The target is an acyl carrier protein from Mycobacteriaceae, a small protein of the kind that holds growing acyl chains during lipid synthesis. The site considered here is a largely helical surface on which exposed leucine and methionine side chains lie among acidic residues, with loops at its edges. An 81-residue minibinder meets it through its first two helices. Every structure and outcome described below is a prediction, and none rests on a binding measurement.

Target sequence: MKEAMTTSSPLSPHTTDTSALVRAMIANHTRLPLDQITPDRALDNLGLDSLGALELLLMCEAEFGIVALDDTEIEVHTVADAISFIEAKIR

Starting binder sequence: PSEAEIEQIMDRLIERYAKHFEKIVGEIPDPEETIERTGKRFAENSEDWLKRQGVPNAKELAAEKAEKLVEAMTEIVKRLQ

The predicted pose of the binder on its target:
């Protein structure tokens, strides 16, 4: 049962929640349990090829209202890389 | 964001996705299978995102945009024949 959907504020004012939201988006995109989405996991081991990783990052841009991706080249390899990429853009 | 802004965001996602696909399509062993799989994943992920945005017709809009993505990717494969 997912009761936690309504216990948190929207994430826009709190950068410390970025890791949790990015991990949740990865879990949703990969259809994997959240506890498998650890920072050191490679995205391709989670089932995200370069197209899947691009989709994830573009959805993150939409979710956080950021201009993160100006070109088509994506060099994000791990969960930690994705989190750092998004965190760098929302600062 | 408004529904019009949400659609513009999705159209930009499709454009950027297709542009990246064009750059790597020569490395893809079965581009038609990849297009089909991508369309299904995009539809599912877009529906989830649209529901989080409060869009009432999320499933229908997601399917519409996934079809647009599949058409763009298919056109790229045709041009590279």
């Amino acid at each position: 049962m997912k009761e936690a959907m309504t216990t948190s504020s929207p994430l826009s004012p709190h950068t410390t929640d970025t890791s949790a939201l990015v991990r949740a988006m990865i879990a949703n995109h990969t259809r994997l349990p959240l506890d498998q989405i650890t920072p050191d996991r490679a995205l391709d081991n989670l089932g995200l090829d370069s197209l899947g990783a691009l989709e994830l990052l573009l959805m993150c841009e939409a979710e956080f209202g950021i201009v993160a991706l100006d070109d088509t080249e994506i060099e994000v390899h791990t969960v930690a890389d994705a989190i750092s990429f998004i965190e760098a853009k929302i600062r | 964001p408004s529904e019009a802004e949400i659609e513009q965001i999705m159209d930009r996602l499709i454009e950027r996705y297709a542009k990246h696909f064009e750059k790597i399509v020569g490395e893809i062993p079965d581009p038609e299978e990849t297009i089909e799989r991508t369309g299904k994943r995009f539809a599912e992920n877009s529906e989830d995102w649209l529901k989080r945005q409060g869009v009432p017709n999320a499933k229908e809009l997601a399917a519409e945009k996934a079809e647009k993505l599949v058409e763009a990717m298919t056109e790229i494969v045709k041009r590279l024949q």

Each step mutates the reference, meaning the best design so far, and is compared with it. The starting binder is the initial reference.

Step 1 is R16K/P56K. The binder's Arg16, in helix 1, packs against the target's Leu58 and Leu69, forms a salt bridge with Glu61 and hydrogen-bonds to the Leu69 backbone; Pro56 lies in a loop, without steady target contact. The pair is predicted to be tolerated, with no gain, and is not kept. Lys16 retains Leu58 and Glu61 while trading Leu69 for Ala68, so another long, positive side chain appears to serve here. Lys56 stays off the interface.

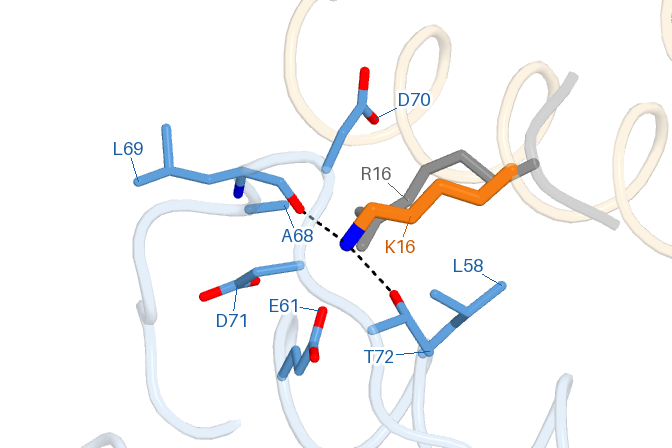
R16K beside the target's Leu58, Glu61, Ala68 and Leu69, with the old side chain in gray, the new one in orange and target residues in blue. Dashes in these pictures mark polar contacts in a single prediction; the text follows the consensus of the predictions, so the two can differ.

Step 2, N45P/Q53L, alters helix 2, where Asn45 hydrogen-bonds to the target's His29 and Glu55 and Gln53 only grazes Glu63. The variant is far less likely to bind, by the model, and cannot be placed reliably on the target. Proline has no side-chain amide for those bonds and tends to disrupt helices, making it the likelier cause, although neither mutation is tested alone.

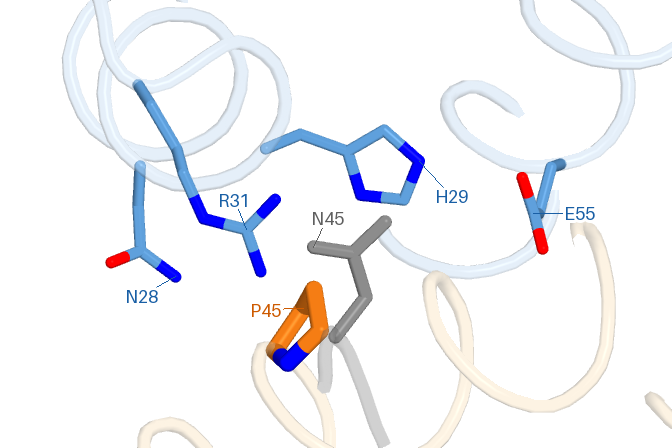
N45P with the target's Asn28, His29, Arg31 and Glu55.

In step 3, I24E/E44R replaces Ile24, which rests on the target's Leu51 from helix 1, and Glu44, which pairs with the target's Arg31 from helix 2. The variant scores level with the reference and is set aside. Glu24 hydrogen-bonds to Ser50, while Arg44 brings a like charge near Arg31. Either the effects offset each other or both are small.

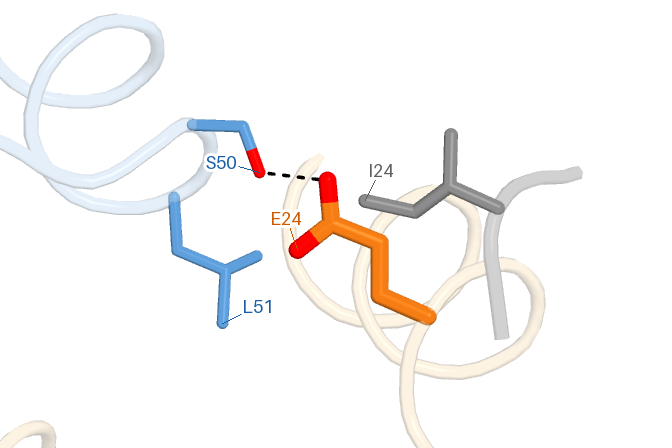
I24E with the target's Ser50 and Leu51.

Step 4 makes the single mutation E32A, at a helix 2 position that has no lasting contact with the target. It is computed to be neutral, and the reference stands. Ala32 makes no contact either, which fits the outcome.

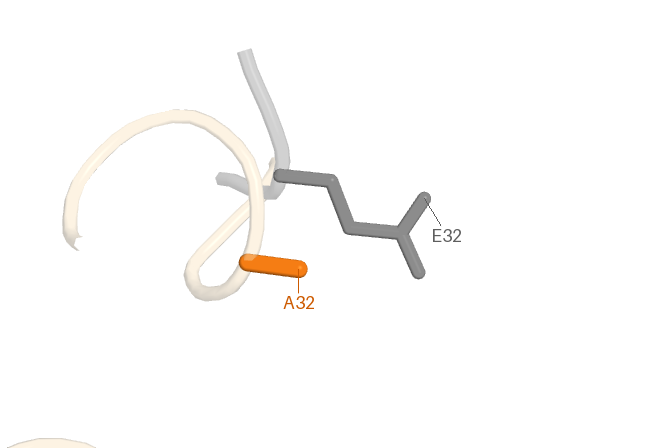
E32A, with no target residue close enough to be drawn.

Step 5 introduces R16W, exchanging the arginine that touches the target's Leu58, Glu61 and Leu69. The mutation is predicted to be severely damaging, and no dependable binding arrangement emerges. Since a lysine-bearing variant is tolerated, the position probably suits a slender, flexible, positive side chain and accommodates a rigid, uncharged indole poorly.

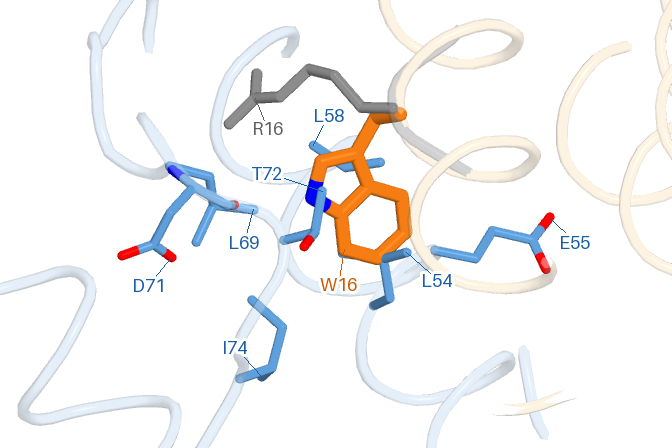
R16W, laid onto the reference pose, with the target's Leu54, Glu55, Leu58 and Leu69.

Step 6 combines K23Q/W49K. In helix 1, Lys23 hydrogen-bonds to the target's Thr72 and pairs with Glu73; in helix 2, Trp49 covers the target's Met59 and Ala62. The result is expected to be a weaker binder, and its position on the target is uncertain. Losing a salt bridge could contribute, as could replacing a broad ring on a nonpolar patch with a charged chain.

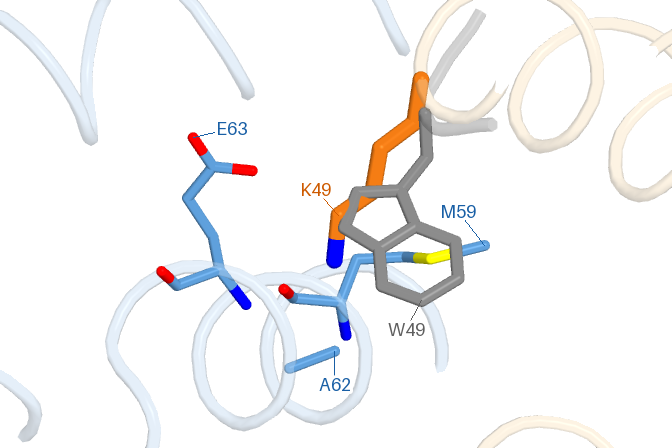
W49K, superposed on the reference pose, with the target's Met59, Ala62 and Glu63.

Step 7 is L13M/E44R, affecting Leu13, which leans on the target's Leu58 from helix 1, and the salt bridge between Glu44 and the target's Arg31. This combination is computed to be favorable and becomes the reference. Met13 reaches both Leu58 and Met59, and the binder's Phe42 now touches Met59 too. Arg44 lies against Arg31 despite their like charges. Fuller burial of Met59 by way of the longer, flexible methionine is a plausible explanation, but L13M is not isolated.

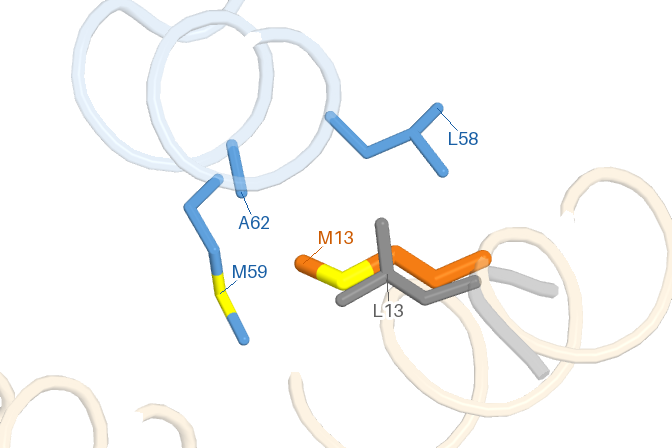
L13M with the target's Leu58, Met59 and Ala62.

Step 8 applies I24E/T38Q. Ile24 packs against the target's Leu51, which Thr38 in helix 2 only brushes. The variant scores above the reference and replaces it. Glu24 again hydrogen-bonds to Ser50, Gln38 bonds to Asp49 and packs against Leu51, and the binder's Arg41 gains a salt bridge with Asp49. The longer glutamine may take over the covering of Leu51 while completing a polar network around it, though the two mutations share the credit.

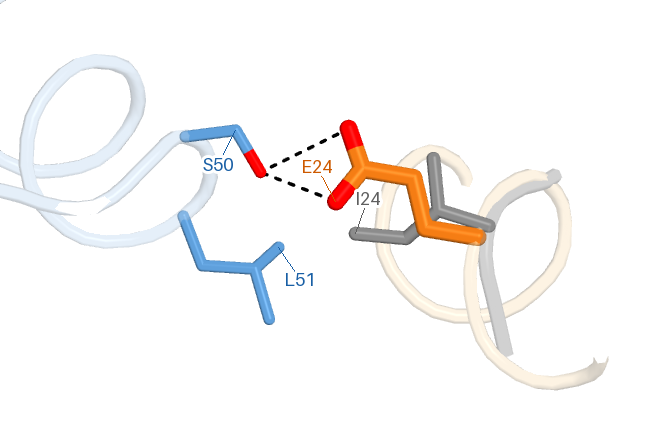
I24E next to the target's Ser50 and Leu51.

Step 9 tests Y17L in helix 1, where Tyr17 now contacts the target's Leu51, Glu55 and Leu58. The mutation is predicted to be strongly advantageous and is carried forward. Leu17 sits against Leu54, Glu55 and Leu58, and the binder's Gln38 no longer packs against Leu51. A compact aliphatic side chain probably nests between the target's leucines better than a long phenol, and it has no hydroxyl to bury.

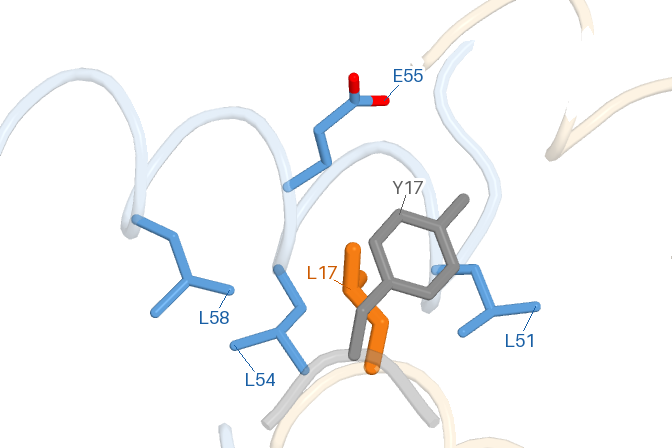
Y17L among the target's Leu51, Leu54, Glu55 and Leu58.

Step 10, Q38K/R52Y, changes two helix 2 residues: Gln38, which in this reference hydrogen-bonds to the target's Glu55, and Arg52, which pairs with Glu63. The variant scores far below the reference. Neither new side chain holds a steady contact, and the binder shifts. Its Ile9 and its own Leu69 find new packing, but Met13 leaves the target's Met59, Leu17 leaves Glu55 and Arg16 loses its backbone hydrogen bond. The original polar contacts may therefore help to hold the helices in register.

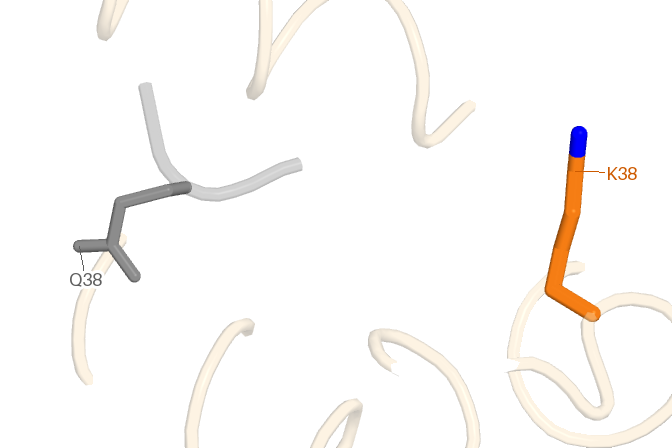
Q38K, with the old binder laid onto the new pose and no target residue near enough to show.

In step 11, F42Y adds a hydroxyl to the helix 2 ring that packs against the target's Glu55 and Met59. The model finds the variant about as likely to bind as the reference, and it is not adopted. Tyr42 keeps both contacts, suggesting that either ring serves. Hydrogen bonds from the binder's Arg16 to the Leu69 backbone and from its Asp48 to Asn28 disappear without evident cost.

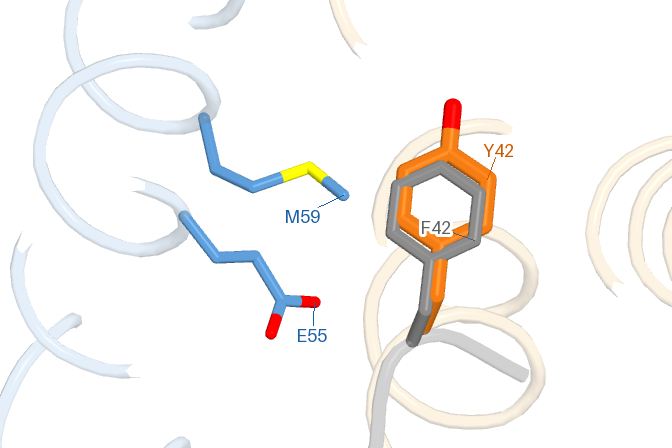
F42Y with the target's Glu55 and Met59.

Step 12 makes K51R at a helix 2 lysine that does not steadily engage the target. The score is essentially unchanged, as is the reference. Arg51 preserves the charge and likewise stays clear of the interface.

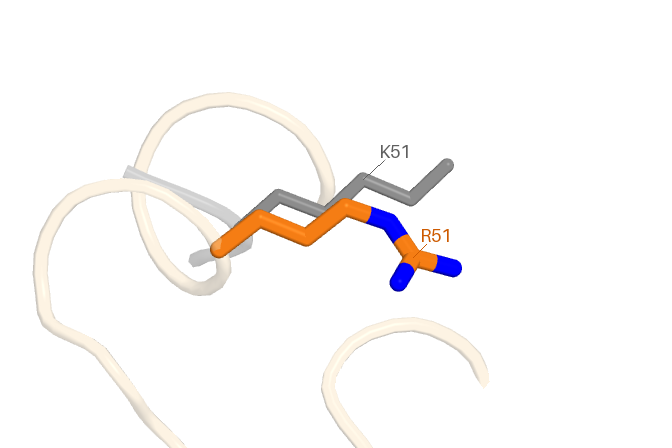
K51R, with no target residue within drawing distance.

Step 13 is R37K/R41L, both in helix 2. Arg37 forms a salt bridge with the target's Asp49, while Arg41 bridges Asp49 and Glu55 and lies over Gly52. The pair is computed to be highly unfavorable. Lys37 makes no steady contact and Leu41 merely packs against Glu55; the binder's Gln38 regains Leu51, but Asn45 loses its packing against Glu55. The likely cause is that these acidic residues lose their charged partners, although the share of each mutation is unknown.

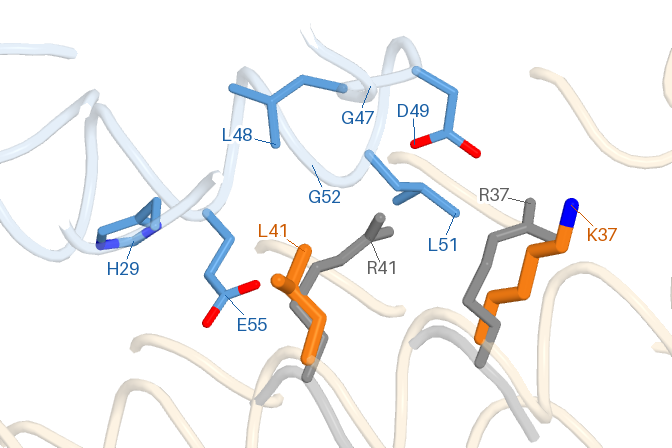
R41L and R37K with the target's Asp49, Leu51, Gly52 and Glu55.

Step 14 pairs R12Y/F42Y. Arg12, in helix 1, forms a salt bridge with Asp70 in a target loop, and Phe42 rests on Glu55 and Met59. The combination is predicted to be tolerated, without benefit, and is left behind. Tyr12 packs against Ala68, Tyr42 keeps the phenylalanine's contacts, and the binder's Arg16 loses its bridge to Glu61. Ring packing may compensate for the lost charge pairs.

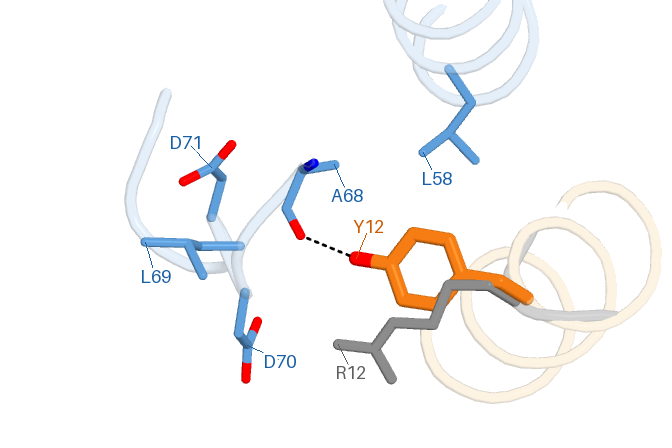
R12Y with the target's Ala68, Leu69 and Asp70.

In step 15, I9T/R12Y replaces Ile9, which just reaches the target's Ala62 from helix 1, and the arginine paired with Asp70. The variant scores on a par with the reference, which is retained. Thr9 remains marginal, while Tyr12 packs against Ala68 and hydrogen-bonds to the backbone of Ala68, Leu69 and Asp70. The binder's Arg16 gives up Glu61 and gains a bond to the Asp70 backbone. This loop seems to accept different sets of contacts about equally well.

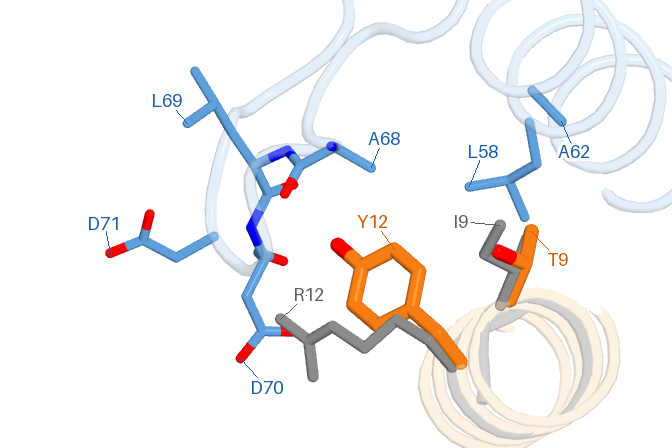
R12Y and I9T with the target's Ala62, Ala68, Leu69 and Asp70.

Step 16, E3L/E33A, removes a glutamate from each of helices 1 and 2, neither in regular contact with the target. It is computed to be neutral and is not retained. Leu3 and Ala33 also lie off the interface, so shedding distant negative charge appears to offer little, even against an acidic site.

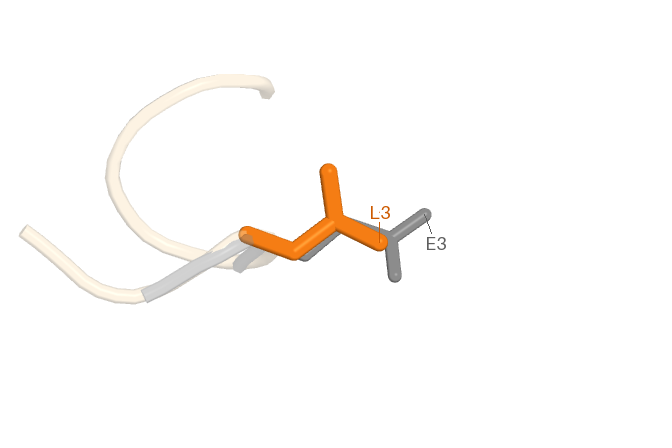
E3L, with no target residue nearby to draw.

Step 17 introduces R12F/F42Y, again replacing the binder's partner for Asp70 and its ring on Glu55 and Met59. The variant is expected to bind about as well as the reference, which stays. Phe12 packs against the target's Leu69, Tyr42 holds its usual contacts, and the binder's Arg16 parts from Glu61. Since both aromatic residues are accepted at position 12, neither a charge nor a hydroxyl seems necessary there.

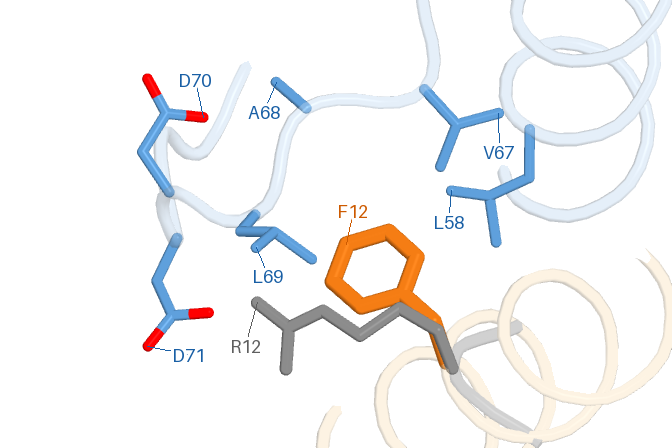
R12F with the target's Ala68, Leu69 and Asp70.

Step 18 is R16K/R44A. Arg16 touches the target's Leu58, Glu61 and Leu69 backbone, close to the like charge of Lys89; Arg44 lies against Arg31 and hydrogen-bonds to the Asn28 backbone. The variant scores about the same as the reference and is not kept. Lys16 packs against Leu58 and Leu69 without the Glu61 bridge. Ala44 scarcely reaches Arg31, which now pairs with the binder's Asp48, perhaps making up for the lost contacts.

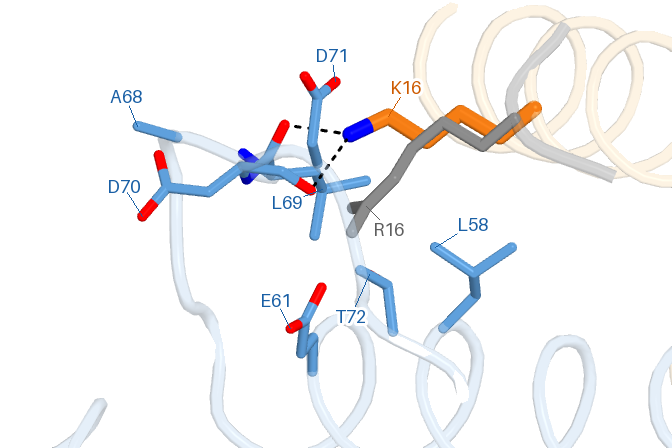
R16K with the target's Leu58, Glu61 and Leu69.

The best design overall is that of step 9, carrying L13M/Y17L/I24E/T38Q/E44R. It scores far above the starting binder, and its interface is predicted with confidence.

Final binder sequence: PSEAEIEQIMDRMIERLAKHFEKEVGEIPDPEETIERQGKRFARNSEDWLKRQGVPNAKELAAEKAEKLVEAMTEIVKRLQ

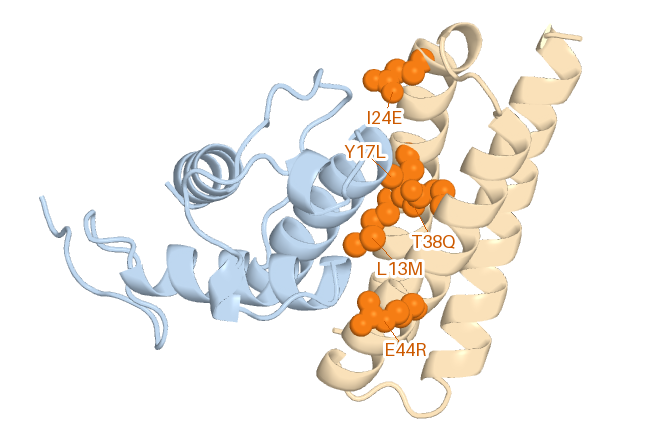
The final complex, with the target in pale blue, the binder in pale orange and the side chains that differ from the start as orange spheres.

For this target, the predictions favor a closely fitted nonpolar center bordered by polar partners for its acidic residues. The clearest preference is for leucine over tyrosine at binder position 17, against the target's Leu54 and Leu58. Around it, the favored design covers Leu58 and Met59 with Met13, Leu51 with His20 and Phe21, and Met59 and Ala62 with Trp49, while phenylalanine or tyrosine serves at position 42. Position 16 suits arginine or lysine, although its bridge to Glu61 appears dispensable.

At the border, the predictions favor keeping the binder's Arg37 and Arg41 opposite Asp49, Arg41 also on Glu55, and Arg52 opposite Glu63. The amides of Gln38 and Asn45 bond to Glu55, and Glu24 to Ser50; support for all these polar residues comes from paired mutations. Positions 12 and 44 appear permissive, and the changes tried away from the interface bring no gain. The modelled results argue against tryptophan at position 16 and, less directly, against proline at 45, lysine at 49 and removing the arginines that meet Asp49, Glu55 and Glu63.